# Nanobody changes against a Flavobacteriales domain protein

The target is the Fibrobacter succinogenes major paralogous domain-containing protein from a Flavobacteriales bacterium.

Target sequence: MRKTLLGFIAIGLFVFVGCKKDNESSNQLTSNDKPIDADGNVYKSVIIGEQEWMAENLRTTKYSDGTVIPNVESNTQWENLHTGAWSQYENDSQYDSIYGKLYNFYAVNKGNLCPTGWHVPSDEEWIELTDFLATNGHSGSEALALKSTSGWIDDGNGTDDYGWNGLPGGYRDIEGPFSDVGESGNWWSSSQEDGFNAWYRGLYNYDDKVDIYGCVKQYGFSVRCVRD

Starting nanobody, numbered sequentially along the chain: QVQLQESGGGLVQAGGSLRLSCAASGRTSSVKIMAWFRQTPGKEREFVAAIQVRPGMTLYADSVKGRLTISRGNAKNTVSLQMNVLKPDDTAVYYCAASTDGNGREYDYWGQGTQVTVSS

Predicted structure:
């Protein structure tokens, strides 16, 4: 029996209104309709069920209105942030092209981090994705269907059945160090629990399920956008 | 089956510190989240803090911000709750809980609790 992981309050599934968009799922996209961020980066996308997802992690250095998002490399400065920031794994630009950037939740909470016409998925939108996978032959193995076919250590590669291409970009700890490239992929939801904590989704080299957790807002995680 | 044992409770003066520990035994490989809750007489049990067994992300109730810290313990399958600058309002029975399905709000296993008493 599959259980929906609802995190800290089951009520969070249905009571808190995400920025869910109606009726996006009916259109097939061409390559000419790809999302483009404020830096001019162009992203691949895929349709899964009634949703269109970016098939790459976000790598913008600007909010969609053109406002610059700071790069905060210092561990001490990262630890003390209460405003939006990005980093790249190990402060090394080689990881950026593969894994995209890591953002604290304060960047997500600005509301305009994703390309115009796109947004950071709510908990409800993440659940819609995993429910689709569960009802389409991946019950209990939803993460396997989302993980990339390469890049995961310890035989942790997925099957990537829908082209979501979940890469193990790791995370940045609240104290500033980076961890888990190759071992975990962690993506923000736009949903928050309270003034302190926000929701995210985890994929792990050792697990075929998509984990739903809350954590403090200072972690640096990947972002995937969904079309409005 | 997972069994949880708390330790480290006791009497402490206001402003003091205390460190609780919880050890999991049994089918511990299935444990994904360990957490602390507390209960004051006449009130409902309230969430305090949680930690994922892997990768170790933490979560805290607003009421304990900056004073209580959850971390992995020294021994395998243990977690600790470091409690600093304790107040009489922190007096409660503290329970360890574990989730095996990754749900941070639904806990399958509970310890028997350890009493923390903070005197004025």
């Amino acid at each position: 029996m599959r259980k929906t992981l609802l995190g800290f309050i089951a009520i969070g599934l249905f009571v808190f209104v995400g920025c869910k968009k109606d009726n996006e799922s009916s259109n097939q996209l061409t390559s000419n309709d790809k999302p483009i961020d404020a830096d001019g980066n162009v992203y691949k996308s895929v349709i899964i069920g009634e949703q269109e997802w970016m098939a790459e992690n976000l790598r913008t250095t600007k909010y969609s209105d053109g406002t610059v998002i700071p790069n905060v490399e210092s561990n001490t400065q990262w630890e003390n942030l209460h405003t939006g920031a990005w980093s790249q794994y190990e402060n090394d630009s080689q990881y950026d092209s593969i894994y995209g950037k890591l953002y604290n939740f304060y960047a997500v909470n600005k509301g305009n981090l994703c390309p115009t016409g796109w947004h950071v998925p709510s908990d409800e939108e993440w659940i819609e994705l995993t429910d689709f996978l569960a009802t389409n032959g991946h019950s209990g193995s939803e993460a396997l269907a989302l993980k990339s076919t390469s890049g995961w250590i310890d035989d942790g590669n997925g099957t990537d059945d829908y082209g979501w291409n979940g890469l193990p970009g790791g995370y940045r700890d609240i104290e500033g160090p980076f961890s888990d490239v190759g071992e975990s992929g962690n993506w923000w939801s736009s949903s928050q629990e309270d003034g302190f904590n926000a929701w995210y989704r985890g994929l792990y080299n050792y697990d075929d399920k998509v984990d739903i957790y809350g954590c403090v807002k200072q972690y640096g995680f990947s972002v995937r956008c969904v079309r409005d | 089956q997972v069994q949880l044992q708390e330790s480290g409770g006791g009497l402490v003066q206001a402003g003091g510190s205390l460190r609780l520990s919880c050890a999991a035994s049994g089918r511990t490989s299935s444990v994904k989240i360990m957490a602390w809750f507390r209960q004051t007489p006449g009130k409902e049990r309230e969430f305090v803090a949680a930690i994922q067994v892997r990768p170790g992300m933490t979560l805290y109730a607003d009421s304990v911000k900056g004073r209580l810290t959850i971390s992995r313990g020294n021994a395998k399958n243990t977690v600790s709750l470091q409690m600093n600058v304790l107040k009489p309002d922190d007096t409660a029975v503290y329970y360890c809980a574990a989730s095996t399905d990754g749900n941070g709000r639904e806990y399958d296993y509970w310890g028997q609790g350890t009493q923390v008493t903070v005197s004025s």

All structures and binding effects described here are computed predictions, not experimental measurements.

## Round 1

What happens on changing the binder's Met57 to Tyr, in CDR2?

Result: The change is predicted to weaken binding greatly. Met57 rests against the target's Tyr171, Tyr200, Tyr219 and Phe221, whereas the variant cannot be placed reliably. Flexible methionine probably fits this aromatic cluster better than a rigid ring does.

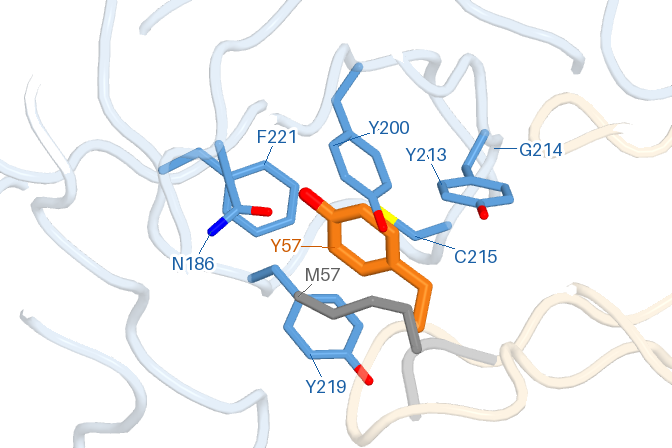
Met57 to Tyr, overlaid on the template's pose, with the old side chain gray, the new one orange and target residues, including Tyr200, Tyr219 and Phe221, blue. Here and below, any dashes link polar atoms that lie close in one sampled model; only those that persist from model to model count as bonds in the text.

## Round 2

How does CDR3 respond to Asn103 to Phe together with Gly104 to Leu?

Result: The pair is strongly disfavored by the calculation. Neither original residue holds a steady contact, and the variant's placement is uncertain, so contacts do not explain the loss.

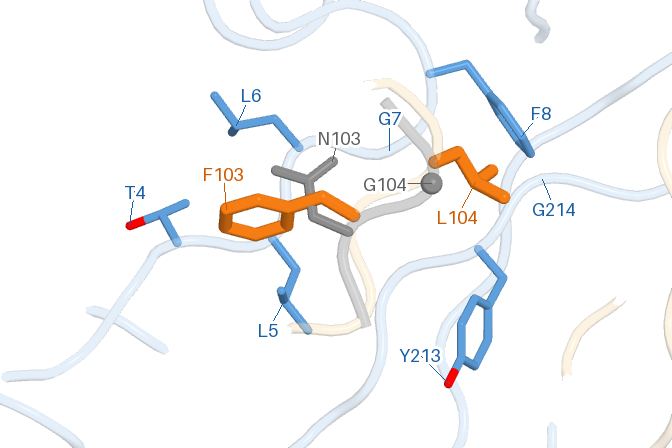
Asn103 to Phe and Gly104 to Leu, overlaid on the template's pose near target Tyr213 and Gly214.

## Round 3

What does Gly104 to Tyr do alone?

Result: Predicted binding is about the same, and the template stays. Unlike glycine, the tyrosine hydrogen-bonds to target Glu193 and lies against it, Trp199 and Gly214. Added contacts need not bring a net gain.

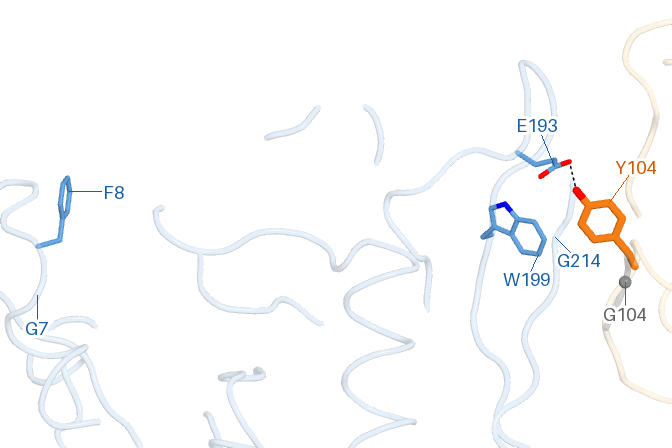
Gly104 to Tyr, with target Glu193, Trp199 and Gly214.

## Round 4

What follows from Ile33 to Phe in CDR1, with Arg105 to Ile in CDR3?

Result: Together they are expected to reduce affinity sharply. In the template, Ile33 touches target Tyr213 and Arg105 forms a salt bridge with target Glu193. The variant has no dependable pose, perhaps through crowding, loss of the charge pair, or both.

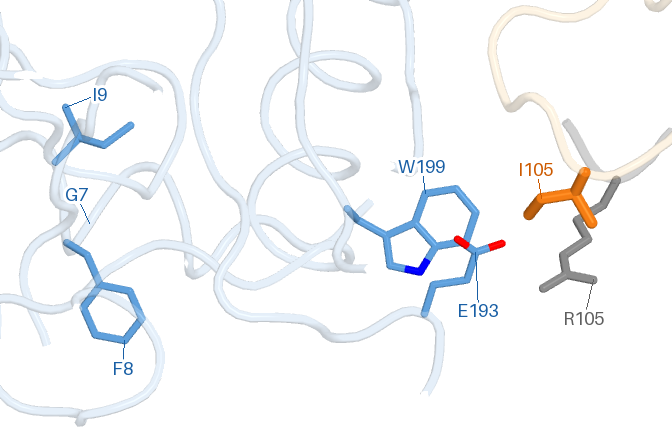
Arg105 to Ile, with target Glu193 and Trp199.

## Round 5

And Arg105 to Ser by itself?

Result: This is predicted to impair binding. No reliable arrangement emerges, plausibly because short, neutral serine cannot replace the salt bridge to target Glu193.

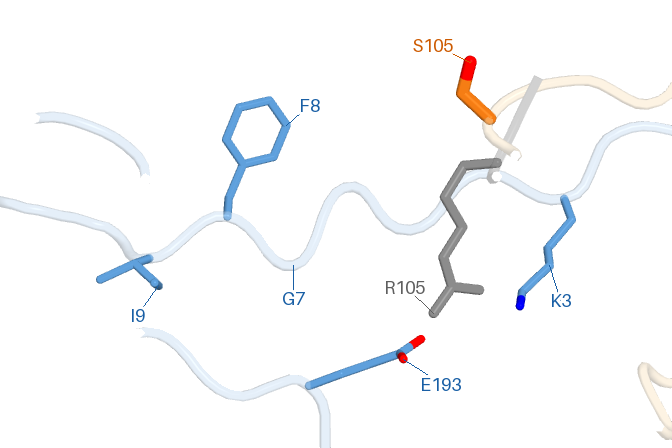
Arg105 to Ser, with target Phe8 and Glu193.

## Round 6

How does Asn103 to Ser fare in CDR3?

Result: It is predicted to strengthen binding and enters the template. Where asparagine has no steady partner, serine makes a backbone-to-backbone hydrogen bond with target Ile212. Binder Thr58 also gains a hydrogen bond to target Tyr219. The smaller side chain may let the loop settle closer.

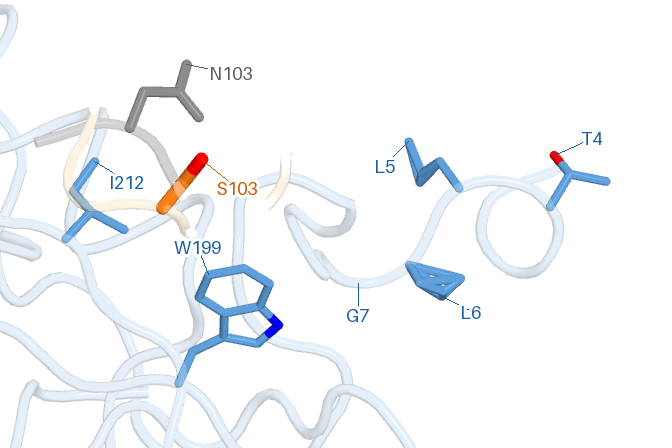
Asn103 to Ser, with target Trp199 and Ile212.

## Round 7

What is the effect of Lys32 to Thr in CDR1?

Result: The calculation disfavors it. Lysine forms salt bridges with target Asp207 and Asp211, while threonine finds no lasting contact, presumably lacking the reach and charge for this acidic patch.

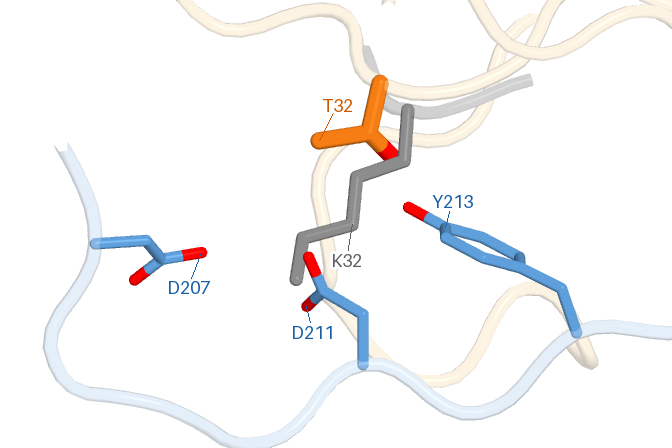
Lys32 to Thr, with target Asp207, Asp211 and Tyr213.

## Round 8

What about Arg54 to Gly in CDR2, combined with Gly104 to Leu in CDR3?

Result: The pair is expected to enhance affinity, and both changes are carried forward. Position 54 trades its salt bridge with target Glu183 and its packing against Tyr206 for a backbone hydrogen bond to Tyr206. Leu104 adds a backbone hydrogen bond to target Glu193 and nestles against Asn197, Gly214 and Cys215.

The pose shifts. Binder Pro55 now meets target Tyr213, binder Leu59 meets Val216, and binder Gly102 pairs its backbone with that of Gly214. The binder loses the Lys32 salt bridges and Thr58's backbone bond to target Val216. New packing may outweigh these losses, but neither change can be credited alone. Leu104 also appears in round 2, so its context seems to matter.

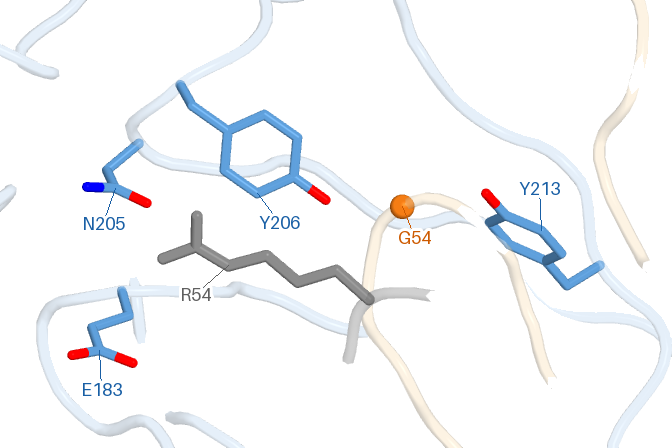
Arg54 to Gly, with target Glu183, Tyr206 and Tyr213.

## Round 9

What comes of Gly54 to Pro alongside Ser103 to Tyr?

Result: Binding is predicted to weaken greatly. In the template, Gly54 bonds to target Tyr206, and Ser103 now hydrogen-bonds to target Glu193 and touches Trp199. The variant cannot be positioned with confidence. Proline restricts the backbone and tyrosine needs much more room, so either could be responsible.

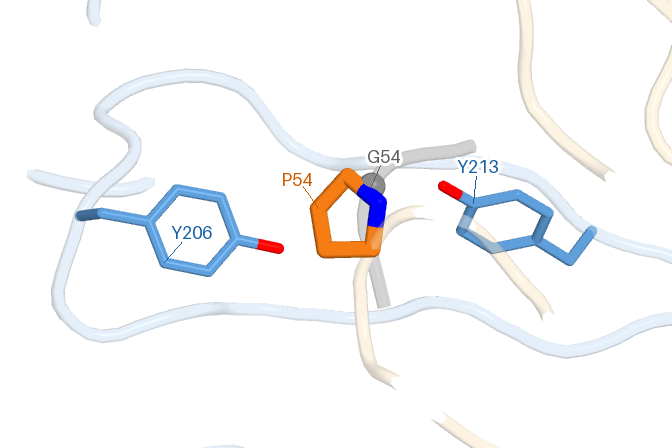
Gly54 to Pro, with target Tyr206 and Tyr213.

## Round 10

How do Gly54 to Tyr and Arg105 to His fare together?

Result: They are predicted to impair binding severely. Tyr54 lies against target Tyr204 and Tyr206, its backbone bond moves from Tyr206 to Tyr213, and binder Pro55 loses contact with Tyr213. His105 stays against target Glu193 and Asp194, but a hydrogen bond replaces arginine's salt bridge to Asp194, and a bond to Glu193's backbone disappears. Lost charge or a disturbed CDR2 could explain the outcome.

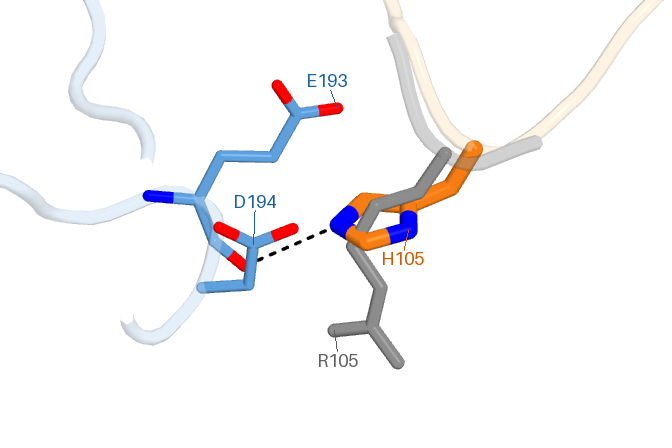
Arg105 to His, with target Glu193 and Asp194.

## Round 11

What does Leu104 to Ala do?

Result: A large reduction in affinity is expected. Alanine touches target Tyr213 instead of Asn197, Gly214 and Cys215. In the shifted pose, binder Ser103 leaves target Trp199, and positions 104 and 105 lose their backbone bonds to target Glu193. Leucine's bulk appears to hold CDR3 in place.

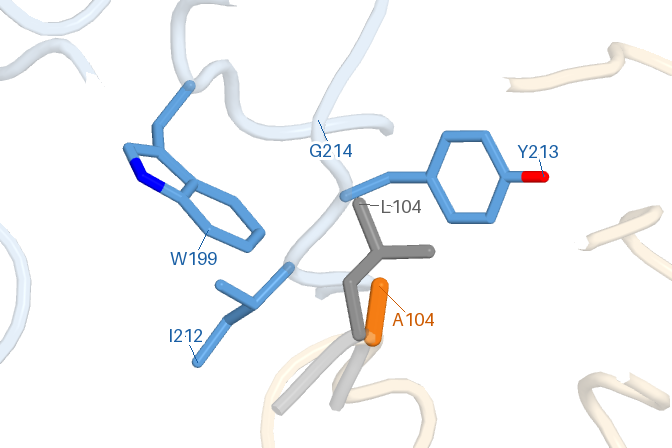
Leu104 to Ala, with the old binder overlaid on the new pose near target Trp199, Tyr213 and Gly214.

## Round 12

What happens with Asp101 to Trp in CDR3?

Result: Expected affinity is essentially unchanged, so the template keeps aspartate. Either residue only grazes target Trp199 and Ile212, which suggests a peripheral position, although binder Ser103 loses its contact with Trp199.

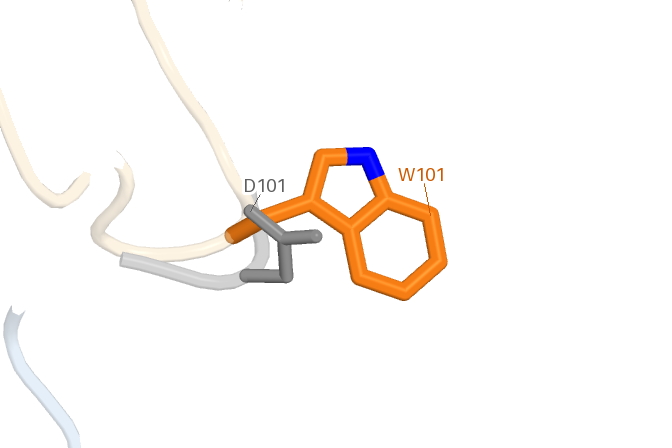
Asp101 to Trp, with no target residue near enough to draw.

## Round 13

How does Leu104 to Val compare with the template?

Result: It is disfavored by the calculation. The pose moves, and valine leaves leucine's site to touch target Trp199 and Tyr213 and bond with Ile212, backbone to backbone. Binder Ser103 again loses Trp199. Hydrophobicity alone seems insufficient without leucine's reach.

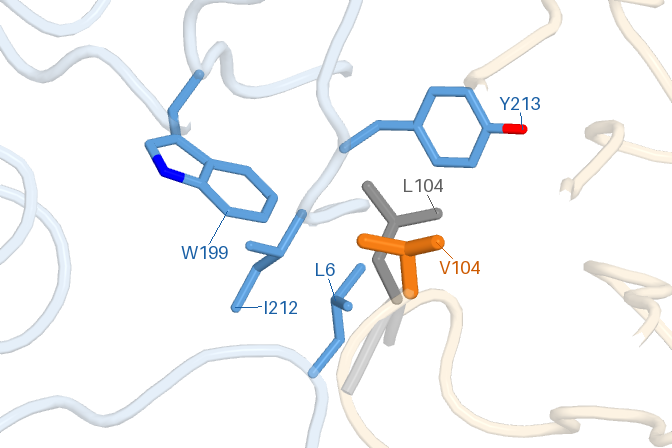
Leu104 to Val, with the old binder overlaid on the new pose near target Trp199, Ile212 and Tyr213.

## Round 14

What follows from Gly102 to Asn in CDR3?

Result: The change is predicted to weaken binding substantially. Glycine's backbone hydrogen-bonds to that of target Gly214, while the variant has no trustworthy placement. Such a close approach may leave no space for a side chain.

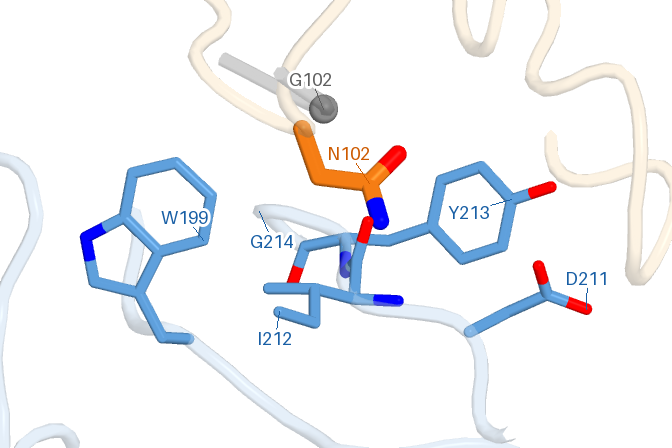
Gly102 to Asn, overlaid on the template's pose near target Ile212, Tyr213 and Gly214.

## Round 15

What is the effect of Leu59 to Phe in CDR2?

Result: It is predicted to improve binding and is kept. Leucine contacts target Val216, whereas phenylalanine also reaches Cys215 and Tyr219. The broader ring probably covers more of this largely nonpolar surface.

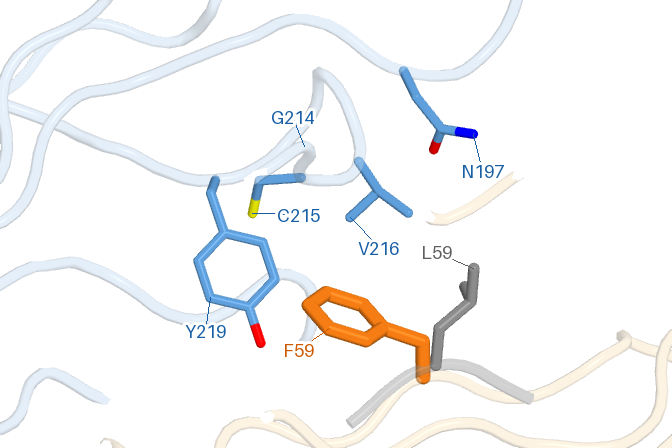
Leu59 to Phe, with target Cys215, Val216 and Tyr219.

## What does this target want from a binder?

The best design combines Arg54 to Gly, Leu59 to Phe, Asn103 to Ser and Gly104 to Leu, and the calculation strongly favors it over the start.

Final sequence: QVQLQESGGGLVQAGGSLRLSCAASGRTSSVKIMAWFRQTPGKEREFVAAIQVGPGMTFYADSVKGRLTISRGNAKNTVSLQMNVLKPDDTAVYYCAASTDGSLREYDYWGQGTQVTVSS

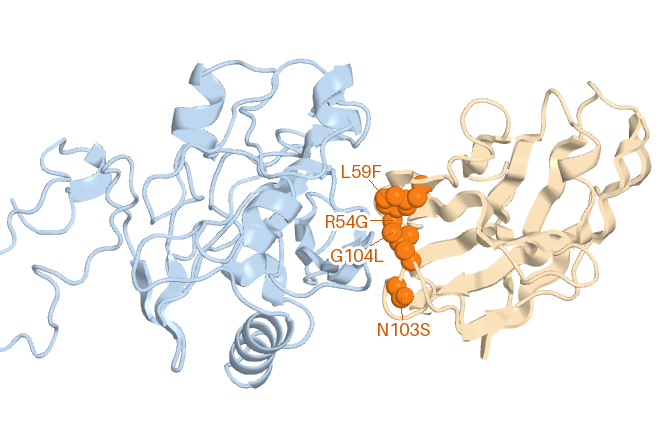
The final complex, with the target pale blue, the binder pale orange and changed side chains as orange spheres.

The predictions favor hydrophobic side chains on the target's aromatic-rich strands: flexible Met57 among the rings, Phe59 beside Val216 and Tyr219, and Ile33 and Pro55 on Tyr213. Binder Lys32 and Gln52 also touch Tyr213, adding hydrogen bonds to the target's Ile212 backbone and Tyr200, respectively.

In CDR3, they favor glycine at 102 for backbone pairing, small polar serine at 103, leucine's length at 104, and arginine at 105 beside the target's acidic Glu193 and Asp194.

They argue against tyrosine at binder position 57, asparagine at 102, and shortening Lys32, Leu104 or Arg105. Aromatics at 33 or 103 and replacements for Gly54 also look unfavorable, though that evidence comes only from paired changes.